# Fitting a nanobody to an S4 domain protein

The surface covered by this nanobody had two neighboring parts: a helix running out into a loop, where hydrophobic side chains sat among charged ones, and a strand with its backbone open to hydrogen bonding. It belonged to our target, a predicted RNA-binding protein containing the S4 domain, from Methanopyrus.

The target sequence: MTVGRRLDAFLRDVGLAESRREAKRLVESGRVRVNGKLVRKPWWLVSPGDEIEVDGVTVRVEDNGGERRVSRIEGARSE

The starting nanobody: QVQLQESGGGLVQPGGSLRLSCAASGTIGSDAGLGWYRQAPGKERELVASIIGEGLRAYAESVEGRFTISRDNVKNTLYLQMNSLKPEDTAMYYCRDQDTKSWGQGTQVTVSS

Folding the sequences together gives this model.
Amino acid sequence: MTVGRRLDAFLRDVGLAESRREAKRLVESGRVRVNGKLVRKPWWLVSPGDEIEVDGVTVRVEDNGGERRVSRIEGARSE
Amino acid sequence: QVQLQESGGGLVQPGGSLRLSCAASGTIGSDAGLGWYRQAPGKERELVASIIGEGLRAYAESVEGRFTISRDNVKNTLYLQMNSLKPEDTAMYYCRDQDTKSWGQGTQVTVSS
């Protein structure tokens, strides 16, 4: 079973892409950044704390949607 | 087919708070993405916040730390708690089911000077 959420699935599920196919295309064509870095791998796993930018639209990923405070952005140290 | 109805909008002073609700008439899938969008006059509709299942939330940079998205599966309702409101938050706010691509009718939020 999938442990994390793939970047292409994430983009579609949050509404930054209208389909998985579109999301995959956006990623592979170099239009998506994760924490400031281009990511061309649709299978890249999204983690809480990530900042994801698609065509100038930036979102912050959190795992506790009930909390309004954002204390800090973790680096890509997770597995 | 999901019917969505927003409520809770209104006129508020800068720095104020509002809580938007989005009631769904059908079953919202537990793994489905649900989102809040907004559209200011003369601008394109933009994503504000999304919630995916029980694990992940995503917030537009402009609202990070001020807005909180949540869902109540018992009431079949999506919420957006908006704190520290600014004039630029003035817009019609819409909820959306990302799977069915269904939209609500919208609720107006006006942050007056």

Every structure and every verdict on binding here was computed, not measured. Numbering runs sequentially along each chain, without an antibody scheme.

At the start, the nanobody's CDR2 and nearby framework paired with the target strand and lay against target Phe10, Val14, Leu16 and Val59. Its CDR3 met target Arg12, Asp13 and Glu18. Each round mutated the baseline, meaning the best design so far, and only an improvement was carried forward.

## The strand edge and the end of the helix

Round 1 changed Ala58 to Gly and Tyr59 to Arg in CDR2, and the predicted effect was strongly negative. Ala58 had rested on target Val59, which glycine only grazed. Arg59 kept the backbone hydrogen bond to target Arg60 and replaced tyrosine's packing on target Glu62 with a salt bridge, but the binder shifted. Lost packing or a looser backbone may have outweighed the new charge pair.

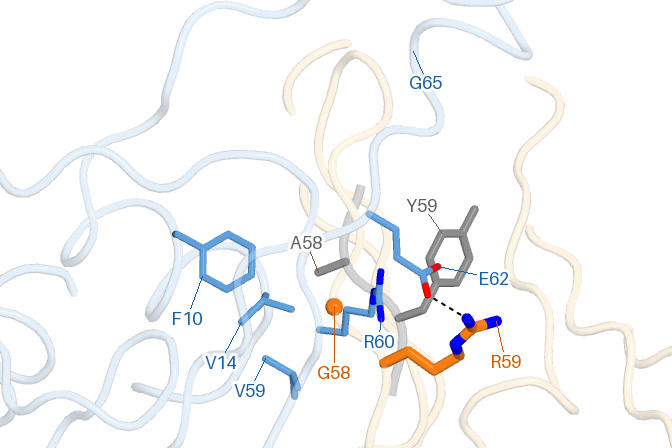
Ala58 to Gly and Tyr59 to Arg near target Val59, Arg60 and Glu62, with old side chains gray, new ones orange and target residues blue. In every panel, a dashed line is a polar contact in that particular model; the text counts only contacts that most of the models share.

In round 2, Ser50 to Met in CDR2 was predicted to be harmless, but no improvement. Methionine still touched target Val14, though it gave up serine's hydrogen bond to that residue's backbone, and binder Arg96 lost its salt bridge to target Glu18. Apparently neither bond was essential in this setting.

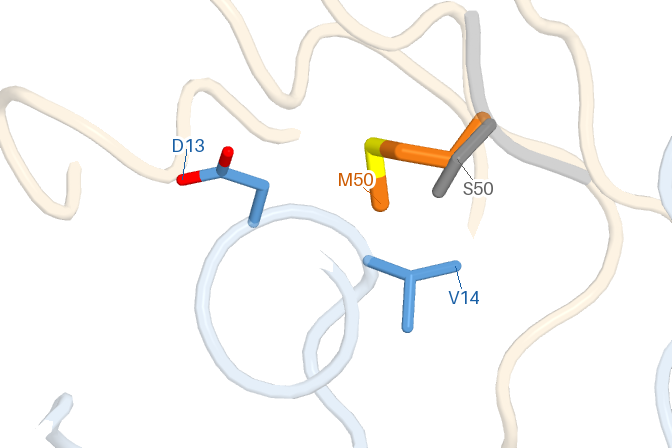
Ser50 to Met beside target Asp13 and Val14, with the old binder overlaid on the new pose.

Round 3 took Gln98 to Lys in CDR3, which was expected to reduce affinity. Glutamine had lain against target Asp13 and Val14 and hydrogen-bonded to the Val14 backbone. Lysine moved over to target Arg12 and Gly15, and binder Tyr37 lost its bond to the Gly15 backbone. A neutral amide probably suited this helix end better than a positive charge next to an arginine.

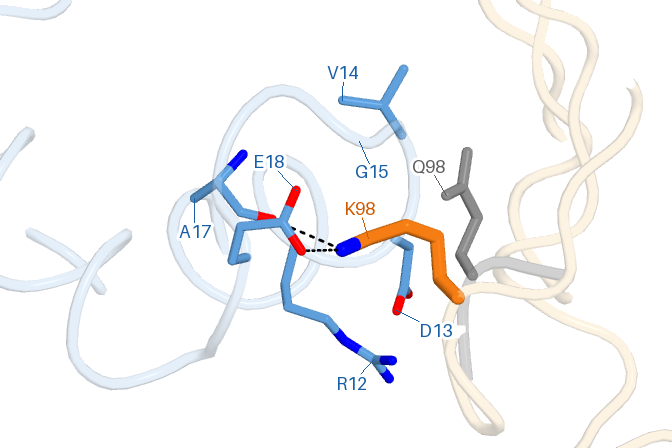
Gln98 to Lys with target Arg12, Asp13, Val14 and Gly15.

Round 4 combined Gly33 to Arg in CDR1 with Ala58 to Tyr, a pair predicted to destabilize the complex. Where glycine had brushed target Asp13, arginine bonded to the backbone of target Arg12 and Asp13, close to Arg12's like charge. Tyrosine spread onto target Phe10 and Val14 and bonded to target Arg5. However, the binder moved, and its Arg57 and Tyr59 lost their backbone pairing with the target strand, plausibly too high a price for the new contacts.

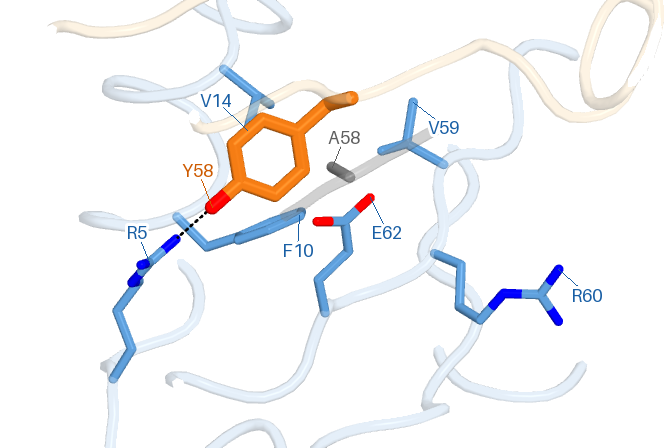
Ala58 to Tyr among target Arg5, Phe10, Val14, Val59 and Glu62.

## The Glu18 loop and the hydrophobic patch

In round 5, Arg96 to Gln and Lys101 to Gln in CDR3 were predicted to be very harmful. Arginine had formed a salt bridge with target Glu18, and lysine had bonded to that residue's backbone. The variant could not be placed reliably, so its contacts were unknown. Removing both positive charges may have deprived CDR3 of its hold on this loop.

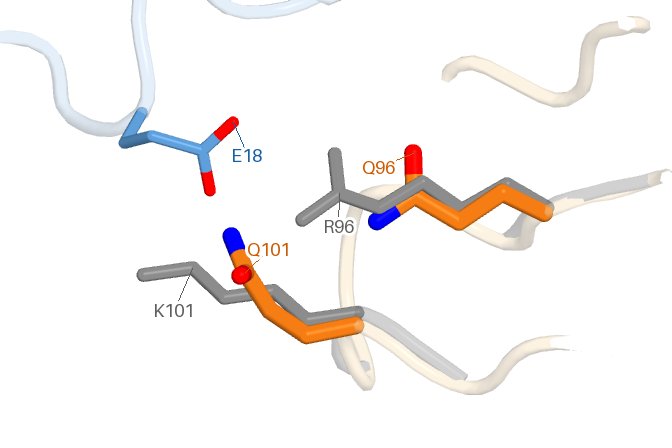
Arg96 to Gln and Lys101 to Gln near target Glu18, with the variant superimposed on the earlier pose.

Round 6 tried Ala58 to Leu alone, and the predicted effect was negative. Leucine kept alanine's contact with target Val59 and added target Phe10 and Val14, while the binder changed position. The chemistry matched this hydrophobic patch, so the likelier problem was size: there seemed to be little room beside the paired strands.

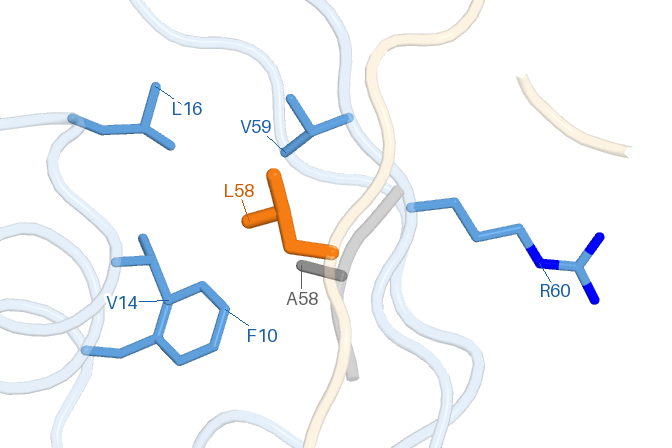
Ala58 to Leu facing target Phe10, Val14, Leu16 and Val59.

Ser50 to Thr and Lys101 to Asn came together in round 7 and were expected to reduce affinity. Threonine preserved serine's packing and hydrogen bond at target Val14, but the shorter asparagine lost lysine's bond to target Glu18 and found no lasting partner. As the pose shifted, binder Tyr37 let go of target Gly15, and binder Gln98 switched its backbone partner from Val14 to Arg12. The missing lysine was a reasonable suspect, though it was not tested alone.

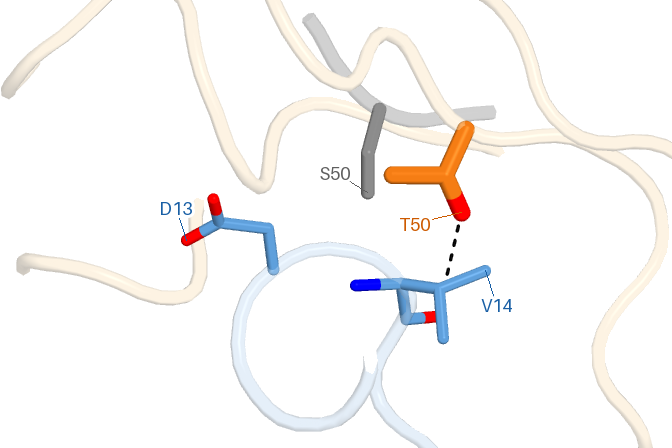
Ser50 to Thr next to target Asp13 and Val14.

Round 8 paired Ser50 to Val with Arg96 to Lys and was predicted to be harmful. Valine touched target Val14 without a hydrogen bond, and lysine failed to keep arginine's salt bridge to target Glu18. The binder moved, its Leu47 leaving target Leu16. Round 2 had lost those same polar contacts at no predicted cost, so the wider rearrangement may have mattered more.

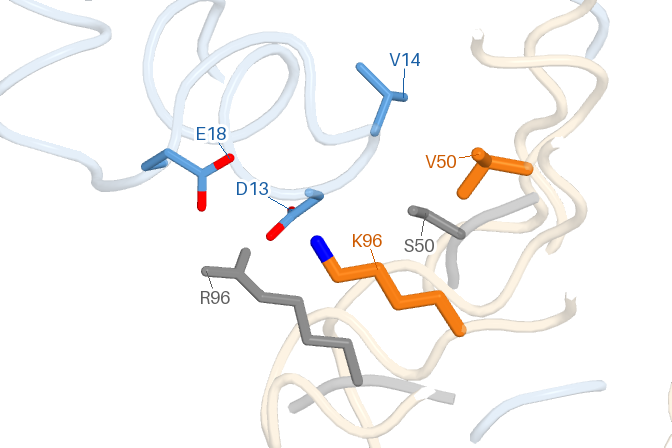
Ser50 to Val and Arg96 to Lys with target Asp13, Val14 and Glu18.

## Around Arg5 and Phe10

Round 9 changed Ala32 to Asp in CDR1 and Glu54 to Ser in CDR2, and was predicted to stabilize the complex. Position 32 had no consistent target contact before or after. Neither had Glu54, and serine only skimmed target Val3 and Arg5. Binder Asp99 no longer sat near the like charge of target Asp13, but the contacts did not really explain the gain. Both mutations entered the baseline.

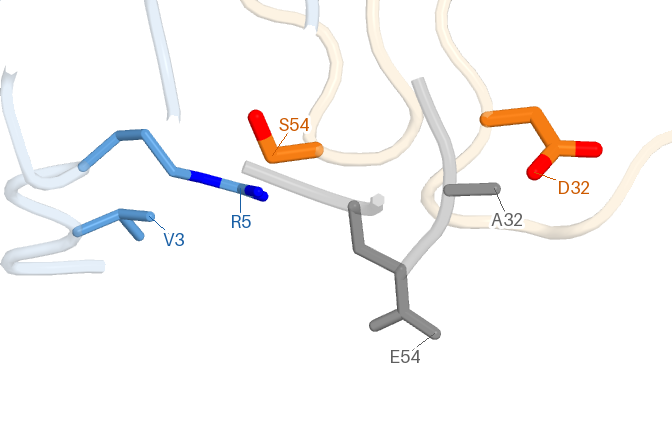
Ala32 to Asp and Glu54 to Ser, shown with target Val3 and Arg5.

On that new baseline, round 10 took Ala58 to Met, with a negative predicted effect. Alanine by then touched target Val14 and Val59. Methionine added target Phe10 and Leu16, while binder Ile52 lost contact with Val14. As with leucine, the extra bulk seemed to disturb the surrounding fit, even though this side chain was flexible.

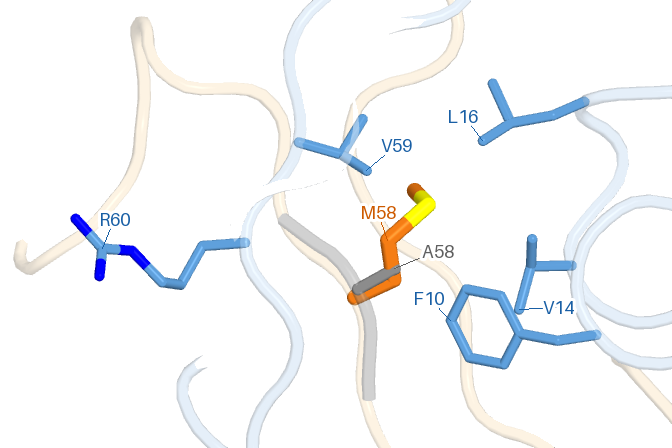
Ala58 to Met among target Phe10, Val14, Leu16 and Val59.

## The helix face at Arg12 and Asp13

Round 11 introduced Gly55 to His in CDR2 and Gln98 to Arg, which together were expected to reduce affinity sharply. Histidine turned a glancing contact with target Asn64 into a backbone hydrogen bond. Arginine abandoned glutamine's bond to target Val14 for the backbone of target Arg12, bringing like charges together. The pose changed and binder Lys101 lost target Glu18. Repulsion at position 98 would fit round 3, although histidine could have contributed.

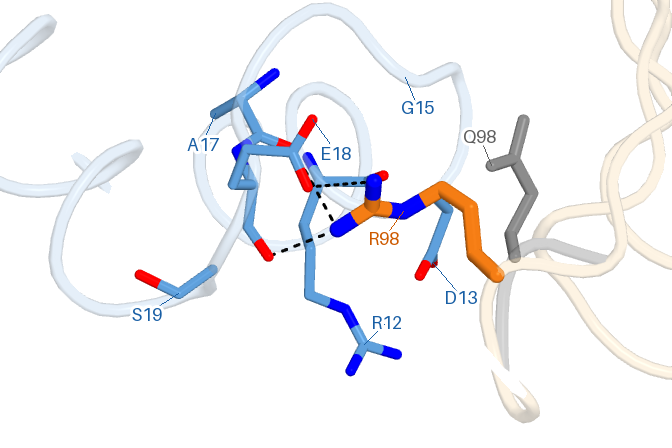
Gln98 to Arg near target Arg12, Asp13 and Glu18, with the old binder overlaid on the new pose.

In round 12, Gly33 to Pro with Gln98 to Lys was predicted to destabilize the complex. Proline settled against target Asp13, which glycine had scarcely reached. Lysine again gave up glutamine's contacts with target Asp13 and Val14, this time touching target Gly15 and bonding to the backbone of target Ala17. Its earlier showing made lysine the likelier cause.

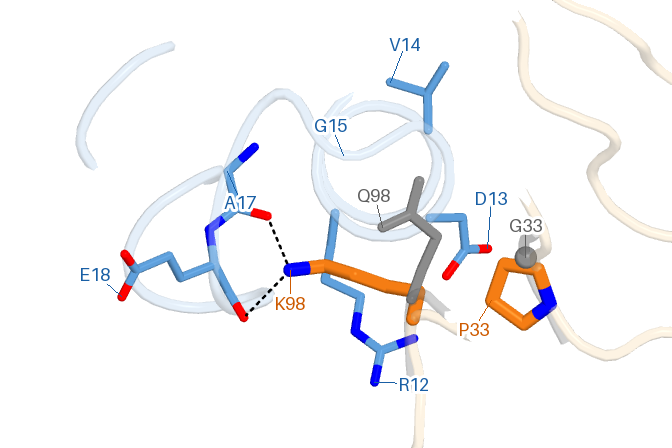
Gly33 to Pro and Gln98 to Lys with target Asp13, Val14, Gly15 and Ala17.

Round 13 made Gly33 to Pro by itself, and it was predicted to be helpful. The ring again lay against target Asp13, and the retained binder Gln98 gained a hydrogen bond from its backbone to target Arg12. Proline may have both filled a gap and stiffened CDR1. It joined the baseline, and the comparison showed that Lys98 had masked a useful mutation in round 12.

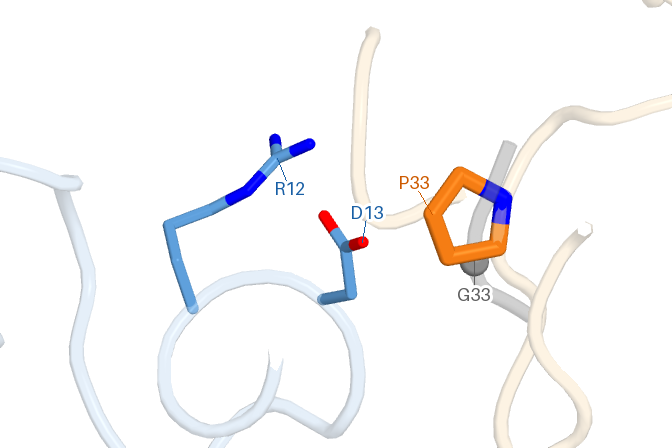
Gly33 to Pro beside target Arg12 and Asp13.

## The CDR2 turn

In round 14, Gly53 to Asp in CDR2 had a neutral predicted effect and was not kept. Glycine had made no regular contact, whereas aspartate formed a salt bridge with target Arg5. The cost of taking charged groups out of water may have cancelled the attraction.

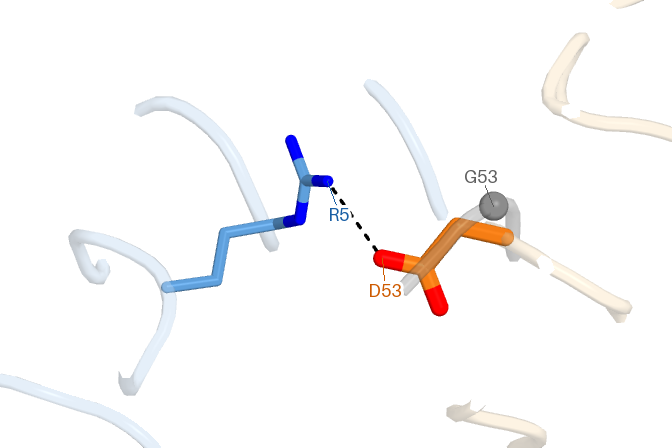
Gly53 to Asp opposite target Arg5.

Round 15 changed Ile52 to Leu in CDR2 and Asp99 to Asn in CDR3, a pair predicted to be harmless that left the baseline unchanged. Leucine kept isoleucine's contacts with target Phe10 and Asp13 and added Val14. Asparagine traded the salt bridge to target Arg12 for a hydrogen bond, while removing a negative charge near target Asp13. Gains and losses plausibly balanced.

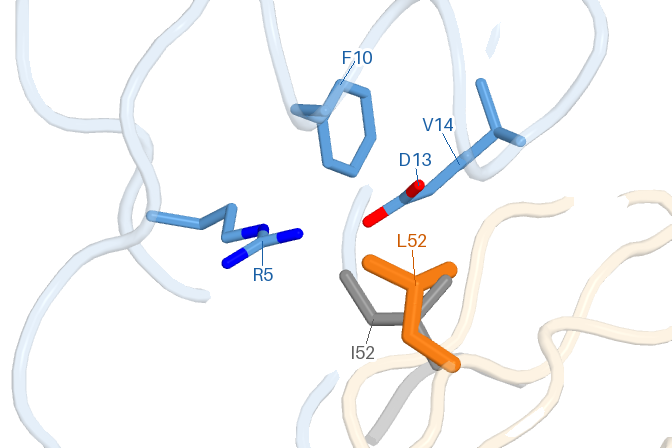
Ile52 to Leu with target Arg5, Phe10, Asp13 and Val14.

Round 16 combined Gly53 to Asp with Gly55 to Thr and was expected to enhance affinity. Aspartate again bridged to target Arg5. Threonine made a backbone hydrogen bond with target Asn64, which glycine had only brushed, extending the pairing past the end of the target strand. Since Asp53 alone had been neutral, the gain pointed to Thr55, by itself or in cooperation with Asp53, perhaps through a more ordered turn. Both were kept.

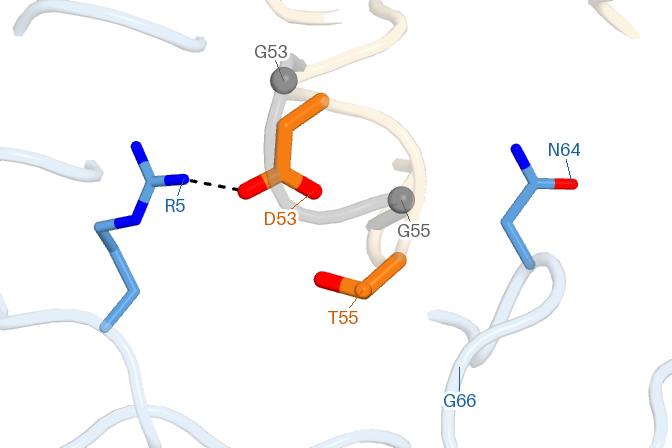
Gly53 to Asp and Gly55 to Thr near target Arg5, Asn64 and Gly66.

## The whole interface

The best design came from round 16 and carried Ala32 to Asp, Gly33 to Pro, Gly53 to Asp, Glu54 to Ser and Gly55 to Thr. Relative to the start, the predicted effect was strongly positive, and the interface was modelled with confidence.

Its sequence: QVQLQESGGGLVQPGGSLRLSCAASGTIGSDDPLGWYRQAPGKERELVASIIDSTLRAYAESVEGRFTISRDNVKNTLYLQMNSLKPEDTAMYYCRDQDTKSWGQGTQVTVSS

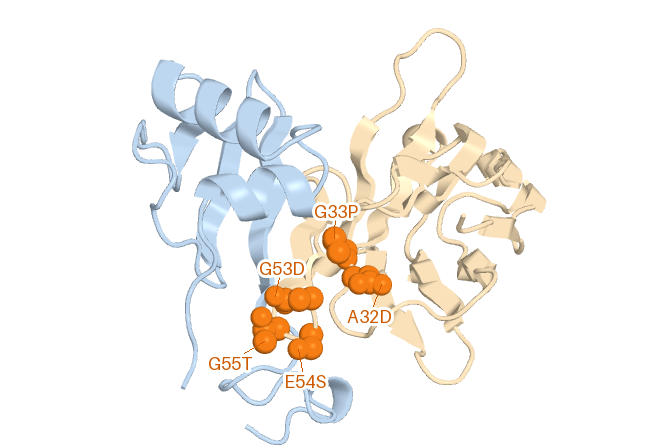
The whole final complex, with the target pale blue, the binder pale orange and side chains that differ from the start as orange spheres.

So what did this target want? Along its strand, the predictions favored backbone pairing, from binder Thr55, Arg57, Tyr59 and Glu61 to target Asn64, Glu62, Arg60 and Thr58. Over the hydrophobic patch, they favored a small alanine at binder position 58, alongside Leu47 and an aliphatic residue at 52, while position 50 accepted serine or methionine.

At the helix and loop, they favored binder Pro33 against target Asp13, a neutral Gln98 at the backbone of target Val14, and the long, positive Arg96 and Lys101 facing target Glu18. Binder Asp53 suited target Arg5, with a predicted gain only in the company of Thr55.

The predictions argued against bulk at binder position 58, positive charge at 98, and combinations that shortened Arg96 or Lys101 or disturbed the strand pairing. The changes they favored lay around the rim and left that core in place.